The target is MraZ, a transcriptional regulator from Bacillota. Its site combines a largely nonpolar helical surface with loops bearing acidic and hydrophobic side chains, including the C-terminal tail.

Target sequence: MTFKIRIGGAQQMARYTHSSDAKGRIFIPAKLREHLGSAVFVTRSLDLGYLAVYTETQFESVQQQIYQLPGTDPAARRLRREIVGEAVRCQLDSQGRISISDELWQSIDVTAGEEICLIDMGDTLEICGKAFYERQRQASLPITELDLSAYDVKGII

The starting design is a helical minibinder of 93 residues: QPLYWFDLFKSIFKKSTPKQKRAVVKLFRWWLKNFVRRHQHLLRNPKFRRFLRRYIRRQRRRYRNNREDFEELQEDMDELEELIEERERRERQ

Modelled complex:
Amino acid sequence: MTFKIRIGGAQQMARYTHSSDAKGRIFIPAKLREHLGSAVFVTRSLDLGYLAVYTETQFESVQQQIYQLPGTDPAARRLRREIVGEAVRCQLDSQGRISISDELWQSIDVTAGEEICLIDMGDTLEICGKAFYERQRQASLPITELDLSAYDVKGII
Amino acid sequence: QPLYWFDLFKSIFKKSTPKQKRAVVKLFRWWLKNFVRRHQHLLRNPKFRRFLRRYIRRQRRRYRNNREDFEELQEDMDELEELIEERERRERQ
Repeated sequence: MTFKIRIGGAQQMARYTHSSDAKGRIFIPAKLREHLGSAVFVTRSLDLGYLAVYTETQFESVQQQIYQLPGTDPAARRLRREIVGEAVRCQLDSQGRISISDELWQSIDVTAGEEICLIDMGDTLEICGKAFYERQRQASLPITELDLSAYDVKGII
Repeated sequence: QPLYWFDLFKSIFKKSTPKQKRAVVKLFRWWLKNFVRRHQHLLRNPKFRRFLRRYIRRQRRRYRNNREDFEELQEDMDELEELIEERERRERQ
């Protein structure tokens, strides 16, 4: 059974605030552990400022898609390096914690003991710093500056 | 630079074989779904909603016969469509 959280504004997106411990471990809320399984993959999200936590099945799917990209293309090689190459397989311990490396924490500008947000994205779990999360919530992108015609690419859209 | 990854996907797509293009399309769909979930305030922009609706229609039509991806495609497009509809319901209130 695929667990799916419907998103309708901030009210339906599950969010948890807590701190990593001195060894970079975080608790995964029990609600989320049920569909994550006993082992997960942690790597950078495709959006800057977040880590993504995948189930083994989800990571295999993402990895397969990235590996099918043209291997000599610099952008495709960057995805392979940053998403697949930096991924770490983490086991949940008996207390429901995973240990995330200093390198991964540093990639999203989080230091040990700093508060973080865990965001349930339905098919993934994302992690960011709490201060970063609050800045993103308060930030407003001027709608008039978003040029959507530049993103209407034949074949993708 | 909120749409950096879109430029990256566009660049890869242009250089891809037909098989590789299918992988780009799946990754872009997955990224776009998560991007919209993360940045739901953009749904206040009617131009962005029109872009997403066009995208949803094209994805459903273009890939309707892809048996390996069909269920996942429908779930992703249904989710995007619901996000748009929820925003529109809130604006009528």

All structures and binding outcomes here are computed predictions, and none has been measured. Each trial makes replacements in the current lead, initially the starting design.

## Trial 1: K15R + K47G

Binder Lys15 forms a salt bridge with target Asp73, while Lys47 grazes target Leu148. The pair is predicted to leave binding unchanged and is not kept. Arg15 preserves the bridge, suggesting that either positive side chain serves.

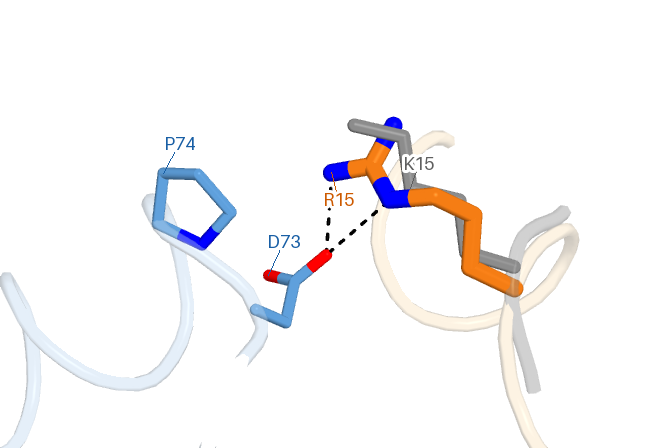
K15R near target Asp73 and Pro74, with the old binder overlaid on the new pose, the old side chain gray, the new one orange and target residues blue. Each close-up shows one of several predicted models, with close polar atoms joined by dashes; only those that persist from model to model count as bonds in the text.

## Trial 2: N45Y

Asn45, in a binder loop, rests against target Ile143. Predicted binding holds steady, and the current lead stays. Tyr45 hydrogen-bonds to target Ser140 instead, apparently an even trade.

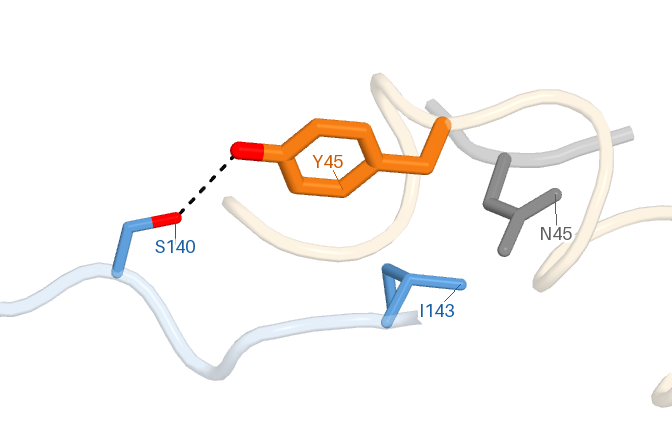
N45Y beside target Ser140 and Ile143.

## Trial 3: R38Q + E82T

Binder Arg38, in helix 2, forms salt bridges with target Asp47 and Glu126, while binder Glu82 has no stable contact. These replacements are predicted to impair binding and are dropped. Gln38 hydrogen-bonds to Glu126, and Thr82 reaches target Gly9. Losing the positive charge between two acids is the likely cost, though neither replacement is tested alone.

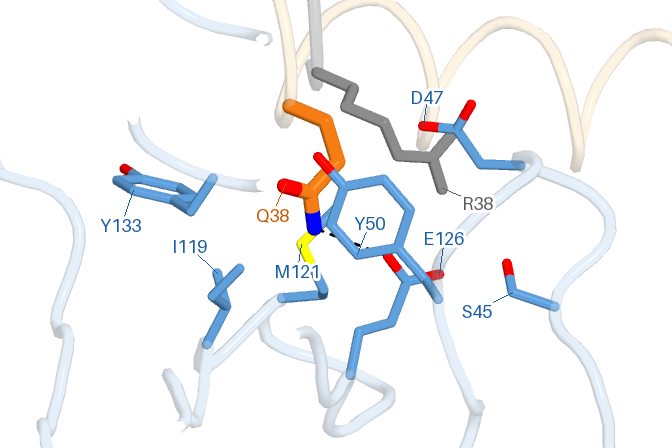
R38Q among target Asp47, Tyr50, Met121 and Glu126.

## Trial 4: L3V + E82W

Binder Leu3 touches target Leu146 and Tyr151, whereas Glu82, in helix 5, lacks a steady partner. Little change in binding is predicted, so neither replacement is kept. Val3 retains both contacts and adds target Pro142, and Trp82 lies along target Gly8 to Ala10. Extra contact is evidently not enough.

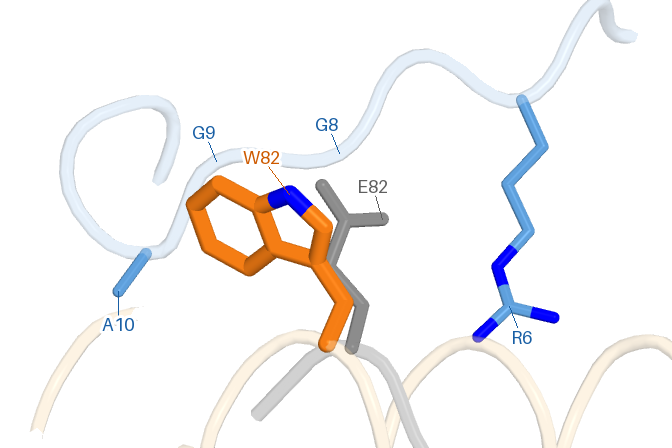
E82W beside target Gly8, Gly9 and Ala10.

## Trial 5: Y55N

Tyr55, in binder helix 4, leans on target Ile157. The replacement is predicted to be neutral and is set aside. Asn55 still reaches Ile157, so the ring seems dispensable.

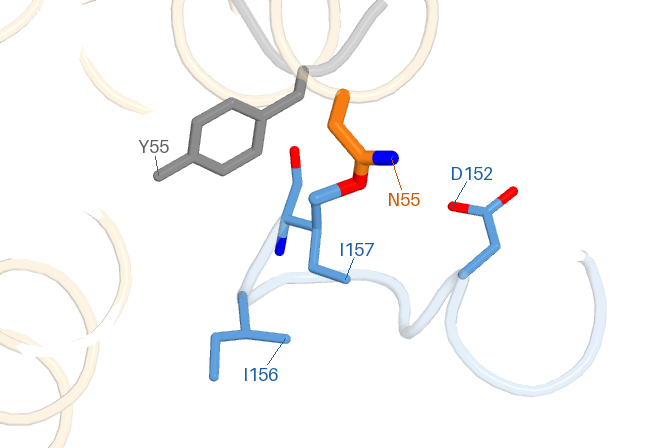
Y55N near target Asp152, Ile156 and Ile157.

## Trial 6: K10W

Lys10, in binder helix 1, hydrogen-bonds to the target backbone at Ala150 and touches Val153. Modelled binding is similar, leaving the current lead in place. Trp10 meets target Ile156, perhaps offsetting the lost bond with nonpolar contact.

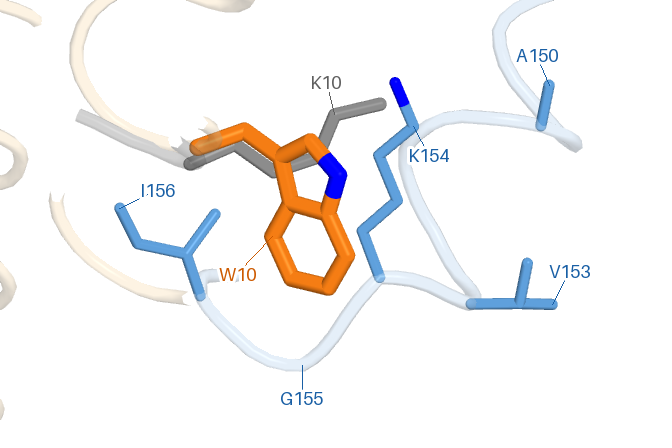
K10W near target Ala150, Val153 and Ile156.

## Trial 7: R38M + Q40M

Binder Arg38 pairs with target Asp47 and Glu126, and binder Gln40 brushes target Met13. The combination is predicted to impair binding and is discarded. The binder shifts, with Met40 skimming target Gln12. Met38 retains contact with target Tyr50 and Met121 but cannot form salt bridges. As with glutamine, this points to a need for charge at position 38.

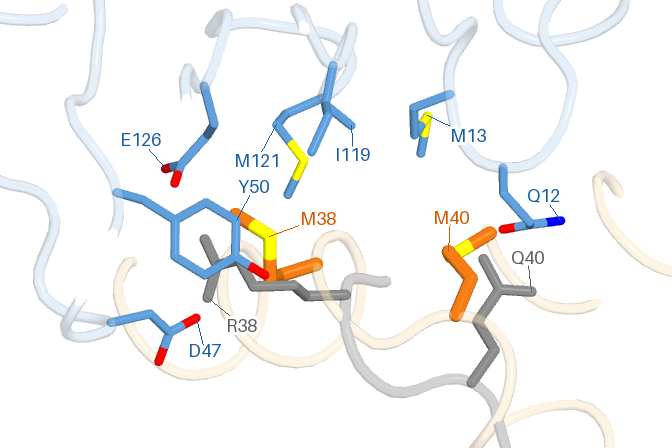
R38M + Q40M with target Gln12, Met13, Asp47 and Glu126.

## Trial 8: Q20I

Gln20, in binder helix 2, sits against target Leu69 and Pro70. Isoleucine is predicted to impair binding, so glutamine stays. Ile20 touches only Pro70, and binder Lys26 loses target Gln65. A side chain branched near the backbone may fit here less well than flexible, polar glutamine.

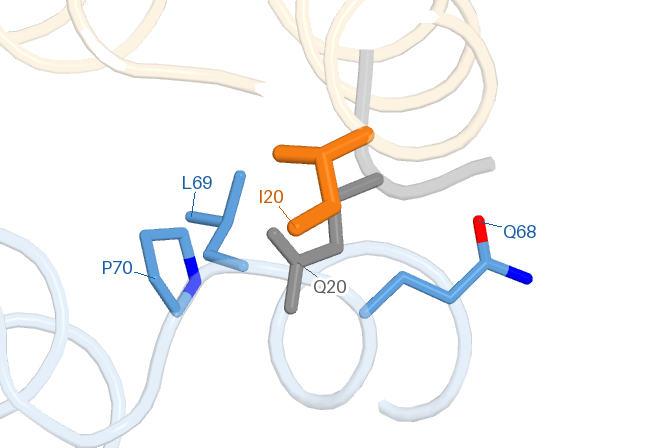
Q20I beside target Gln68, Leu69 and Pro70.

## Trial 9: R62F + R90V

Binder Arg62 contacts target Gly155, while binder Arg90 has no lasting contact. Binding is expected to stay about level, and the pair is not adopted. Phe62 moves to target Ile157 and Val90 remains free, suggesting that neither charge is essential.

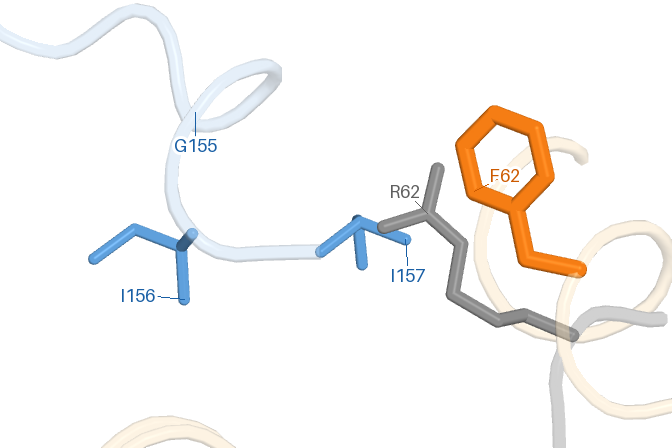
R62F near target Gly155, Ile156 and Ile157.

## Trial 10: Y4Q

Tyr4, in binder helix 1, lies against target Arg78 and hydrogen-bonds to it. Predicted binding hardly moves, and the current lead stands. Gln4 only grazes Arg78, so that interaction probably contributes little.

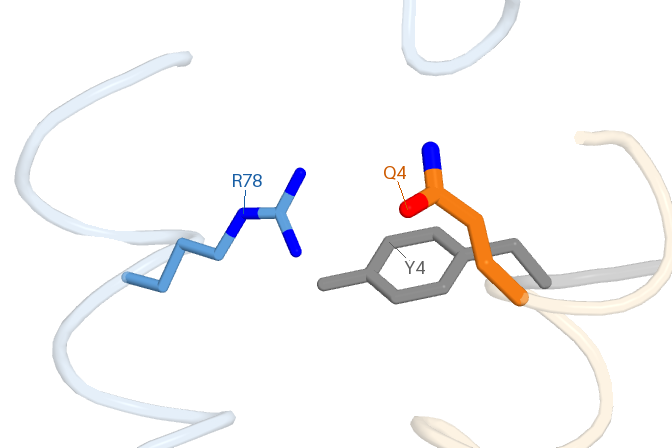
Y4Q beside target Arg78.

## Trial 11: A23L + Y63I

Binder Ala23 faces target Gln65 and Gln68, and binder Tyr63 just reaches target Gly155. With no clear change predicted, the pair is left behind. Leu23 extends to target Leu69, while Ile63 has no steady partner. Contacts lost elsewhere along helix 2 may cancel the gain.

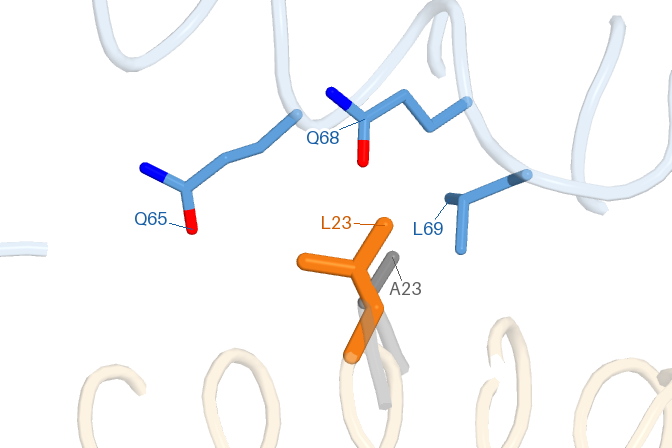
A23L against target Gln65, Gln68 and Leu69.

## Trial 12: K26R + W30F

In binder helix 2, Lys26 touches target Gln65, and Trp30 sits among target Leu46, Tyr54 and Val62. Together the replacements are predicted to improve binding, and both enter the current lead. Arg26 keeps Gln65, while Phe30 keeps Tyr54 and Val62 but releases Leu46. The smaller ring may settle more easily on this nonpolar patch, although its effect cannot be separated from the arginine's.

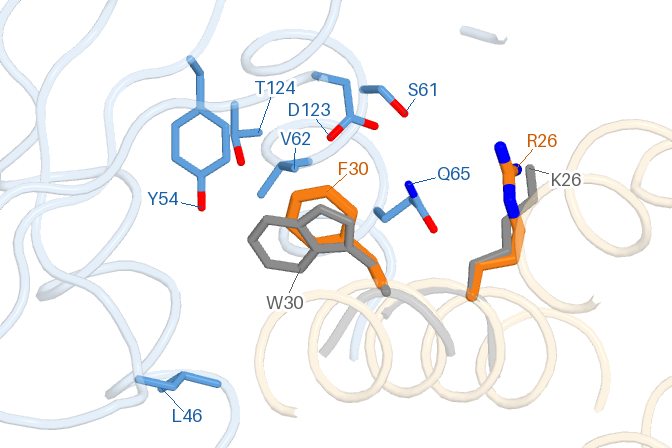
K26R + W30F with target Leu46, Tyr54, Val62 and Gln65.

## Trial 13: L8Y + V24I

Binder Leu8 nestles against target Ala75 and Leu79, and binder Val24 lightly touches target Leu69. This pair is predicted to impair binding and is rejected. Tyr8 hydrogen-bonds to target Asp73 but leaves Leu79, and Ile24 meets target Leu69 and Ile156. Binder Ile12 loses target Leu69, Ala75 and Ala76, so one or both larger residues may crowd it out.

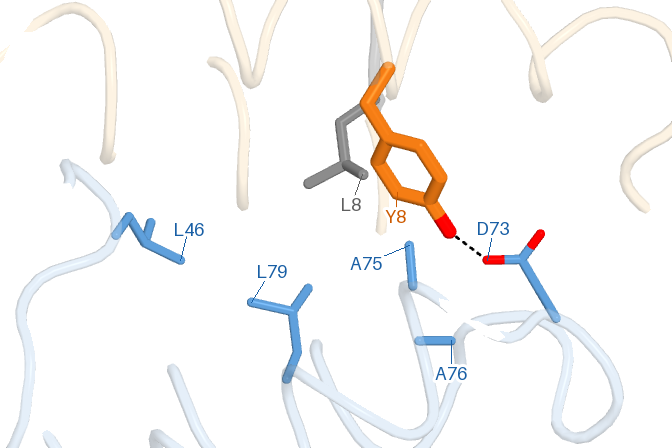
L8Y among target Asp73, Ala75 and Leu79.

## Trial 14: F51L

Phe51, in binder helix 4, rests on target Leu148. Computed binding is much the same, so phenylalanine remains. Leu51 scarcely reaches Leu148, but the binder shifts and gains other contacts with the target's tail, which may compensate.

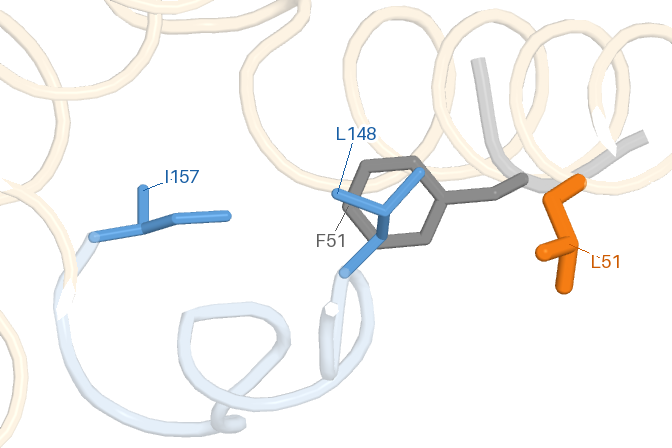
F51L near target Leu148 and Ile157.

## Trial 15: A23T + V24W

Binder Ala23 adjoins target Gln65 and Gln68, while Val24 skims target Leu69. The replacements are predicted to impair binding severely and are dropped. Thr23 adds a hydrogen bond to Gln68, and Trp24 lies against Leu69. These contacts do not explain the loss, though bulk at position 24 is a suspect, as in trial 13.

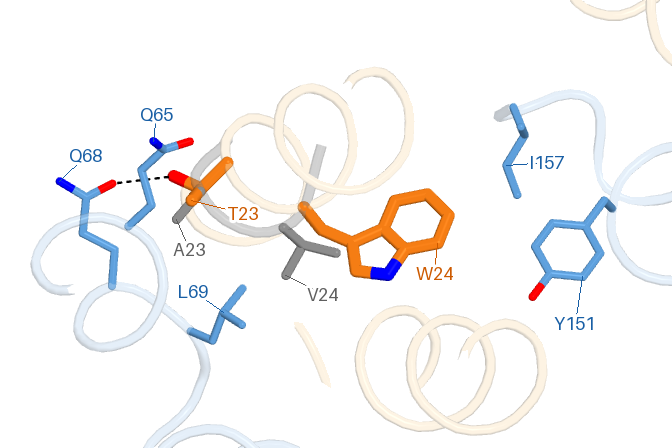
A23T + V24W with target Gln65, Gln68 and Leu69.

## Trial 16: L27F + R62H

Binder Leu27 fits against target Gln65, Ile66 and Leu69, and binder Arg62 now hydrogen-bonds to the target backbone at Ile157. Impaired binding is predicted, and the current lead is retained. Phe27 additionally reaches target Leu46 and Leu79, but the binder shifts, its Ile12, Ala23 and Phe30 shed contacts, and His62 lacks the hydrogen bond. Since position 62 tolerates phenylalanine in trial 9, wedging by Phe27 seems the likelier cause.

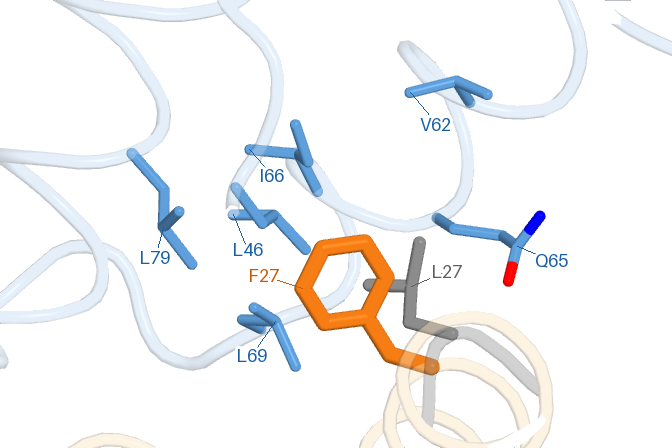
L27F among target Leu46, Ile66, Leu69 and Leu79.

## Trial 17: W31F

Trp31, in binder helix 2, contacts target Leu46 and Ile83. This single replacement is predicted to improve binding and joins the current lead. Phe31 keeps only Leu46, while binder Arg54 gains a salt bridge with target Asp152. A more compact ring may let the surrounding helices seat better.

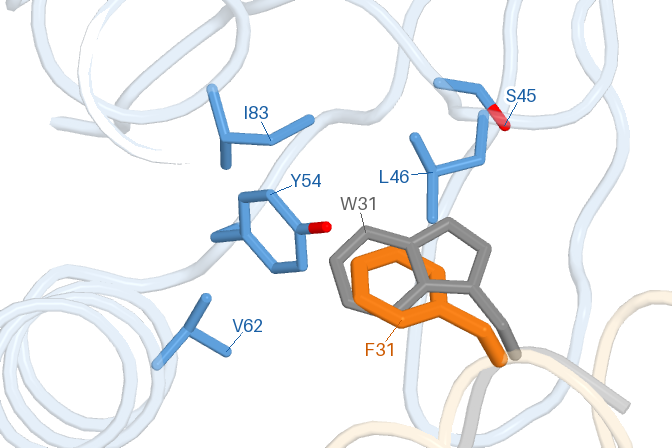
W31F near target Leu46, Tyr54 and Ile83.

## Trial 18: A23S + R58N

Binder Ala23 meets target Gln65 and Gln68, while binder Arg58 now only brushes target Lys154 and Ile157. The pair is predicted to make little difference and is not kept. Ser23 hydrogen-bonds to both glutamines, and Asn58 to the Ile157 backbone. These bonds may merely replace ones made with water.

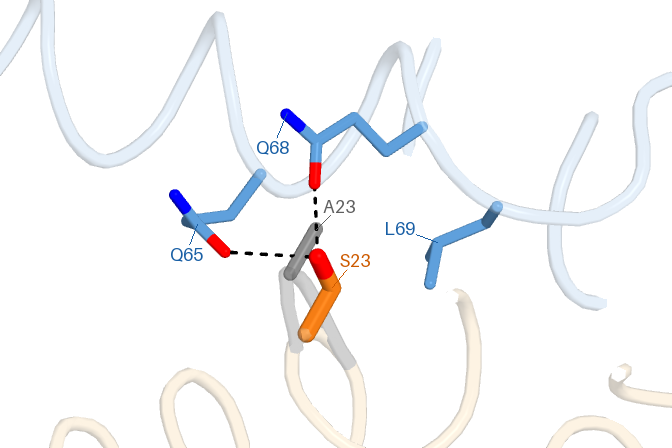
A23S beside target Gln65, Gln68 and Leu69.

## The resulting design

The best design carries K26R + W30F + W31F. It has a confidently modelled interface and is predicted to bind far better than the starting design.

Final sequence: QPLYWFDLFKSIFKKSTPKQKRAVVRLFRFFLKNFVRRHQHLLRNPKFRRFLRRYIRRQRRRYRNNREDFEELQEDMDELEELIEERERRERQ

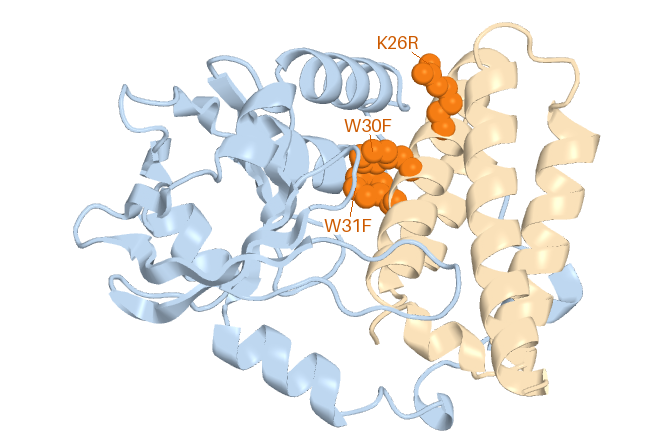
The final complex, with the target pale blue, the binder pale orange and side chains that differ from the start as orange spheres.

The predictions favor a hydrophobic face of moderate bulk on binder helices 1 and 2. Phenylalanines at positions 30 and 31 cover target Leu46, Tyr54 and Val62, although only position 31 is tested alone. Aliphatic Leu8, Ile12 and Leu27 extend that face across target Ile66, Leu69 and Ala75.

Around it, the favored binder residues are arginine at 38 for target Asp47 and Glu126, glutamine at 20 near target Pro70, and lysine or arginine at 15 for target Asp73. Arginine at 26 accompanies Phe30, and positions facing the target's tail are more permissive.

The predictions argue against neutralizing position 38 or placing isoleucine at 20. Less certainly, because the evidence comes from pairs, they also argue against enlarging positions 8, 24 and 27. At this site, a comfortable fit appears to matter more than added contacts.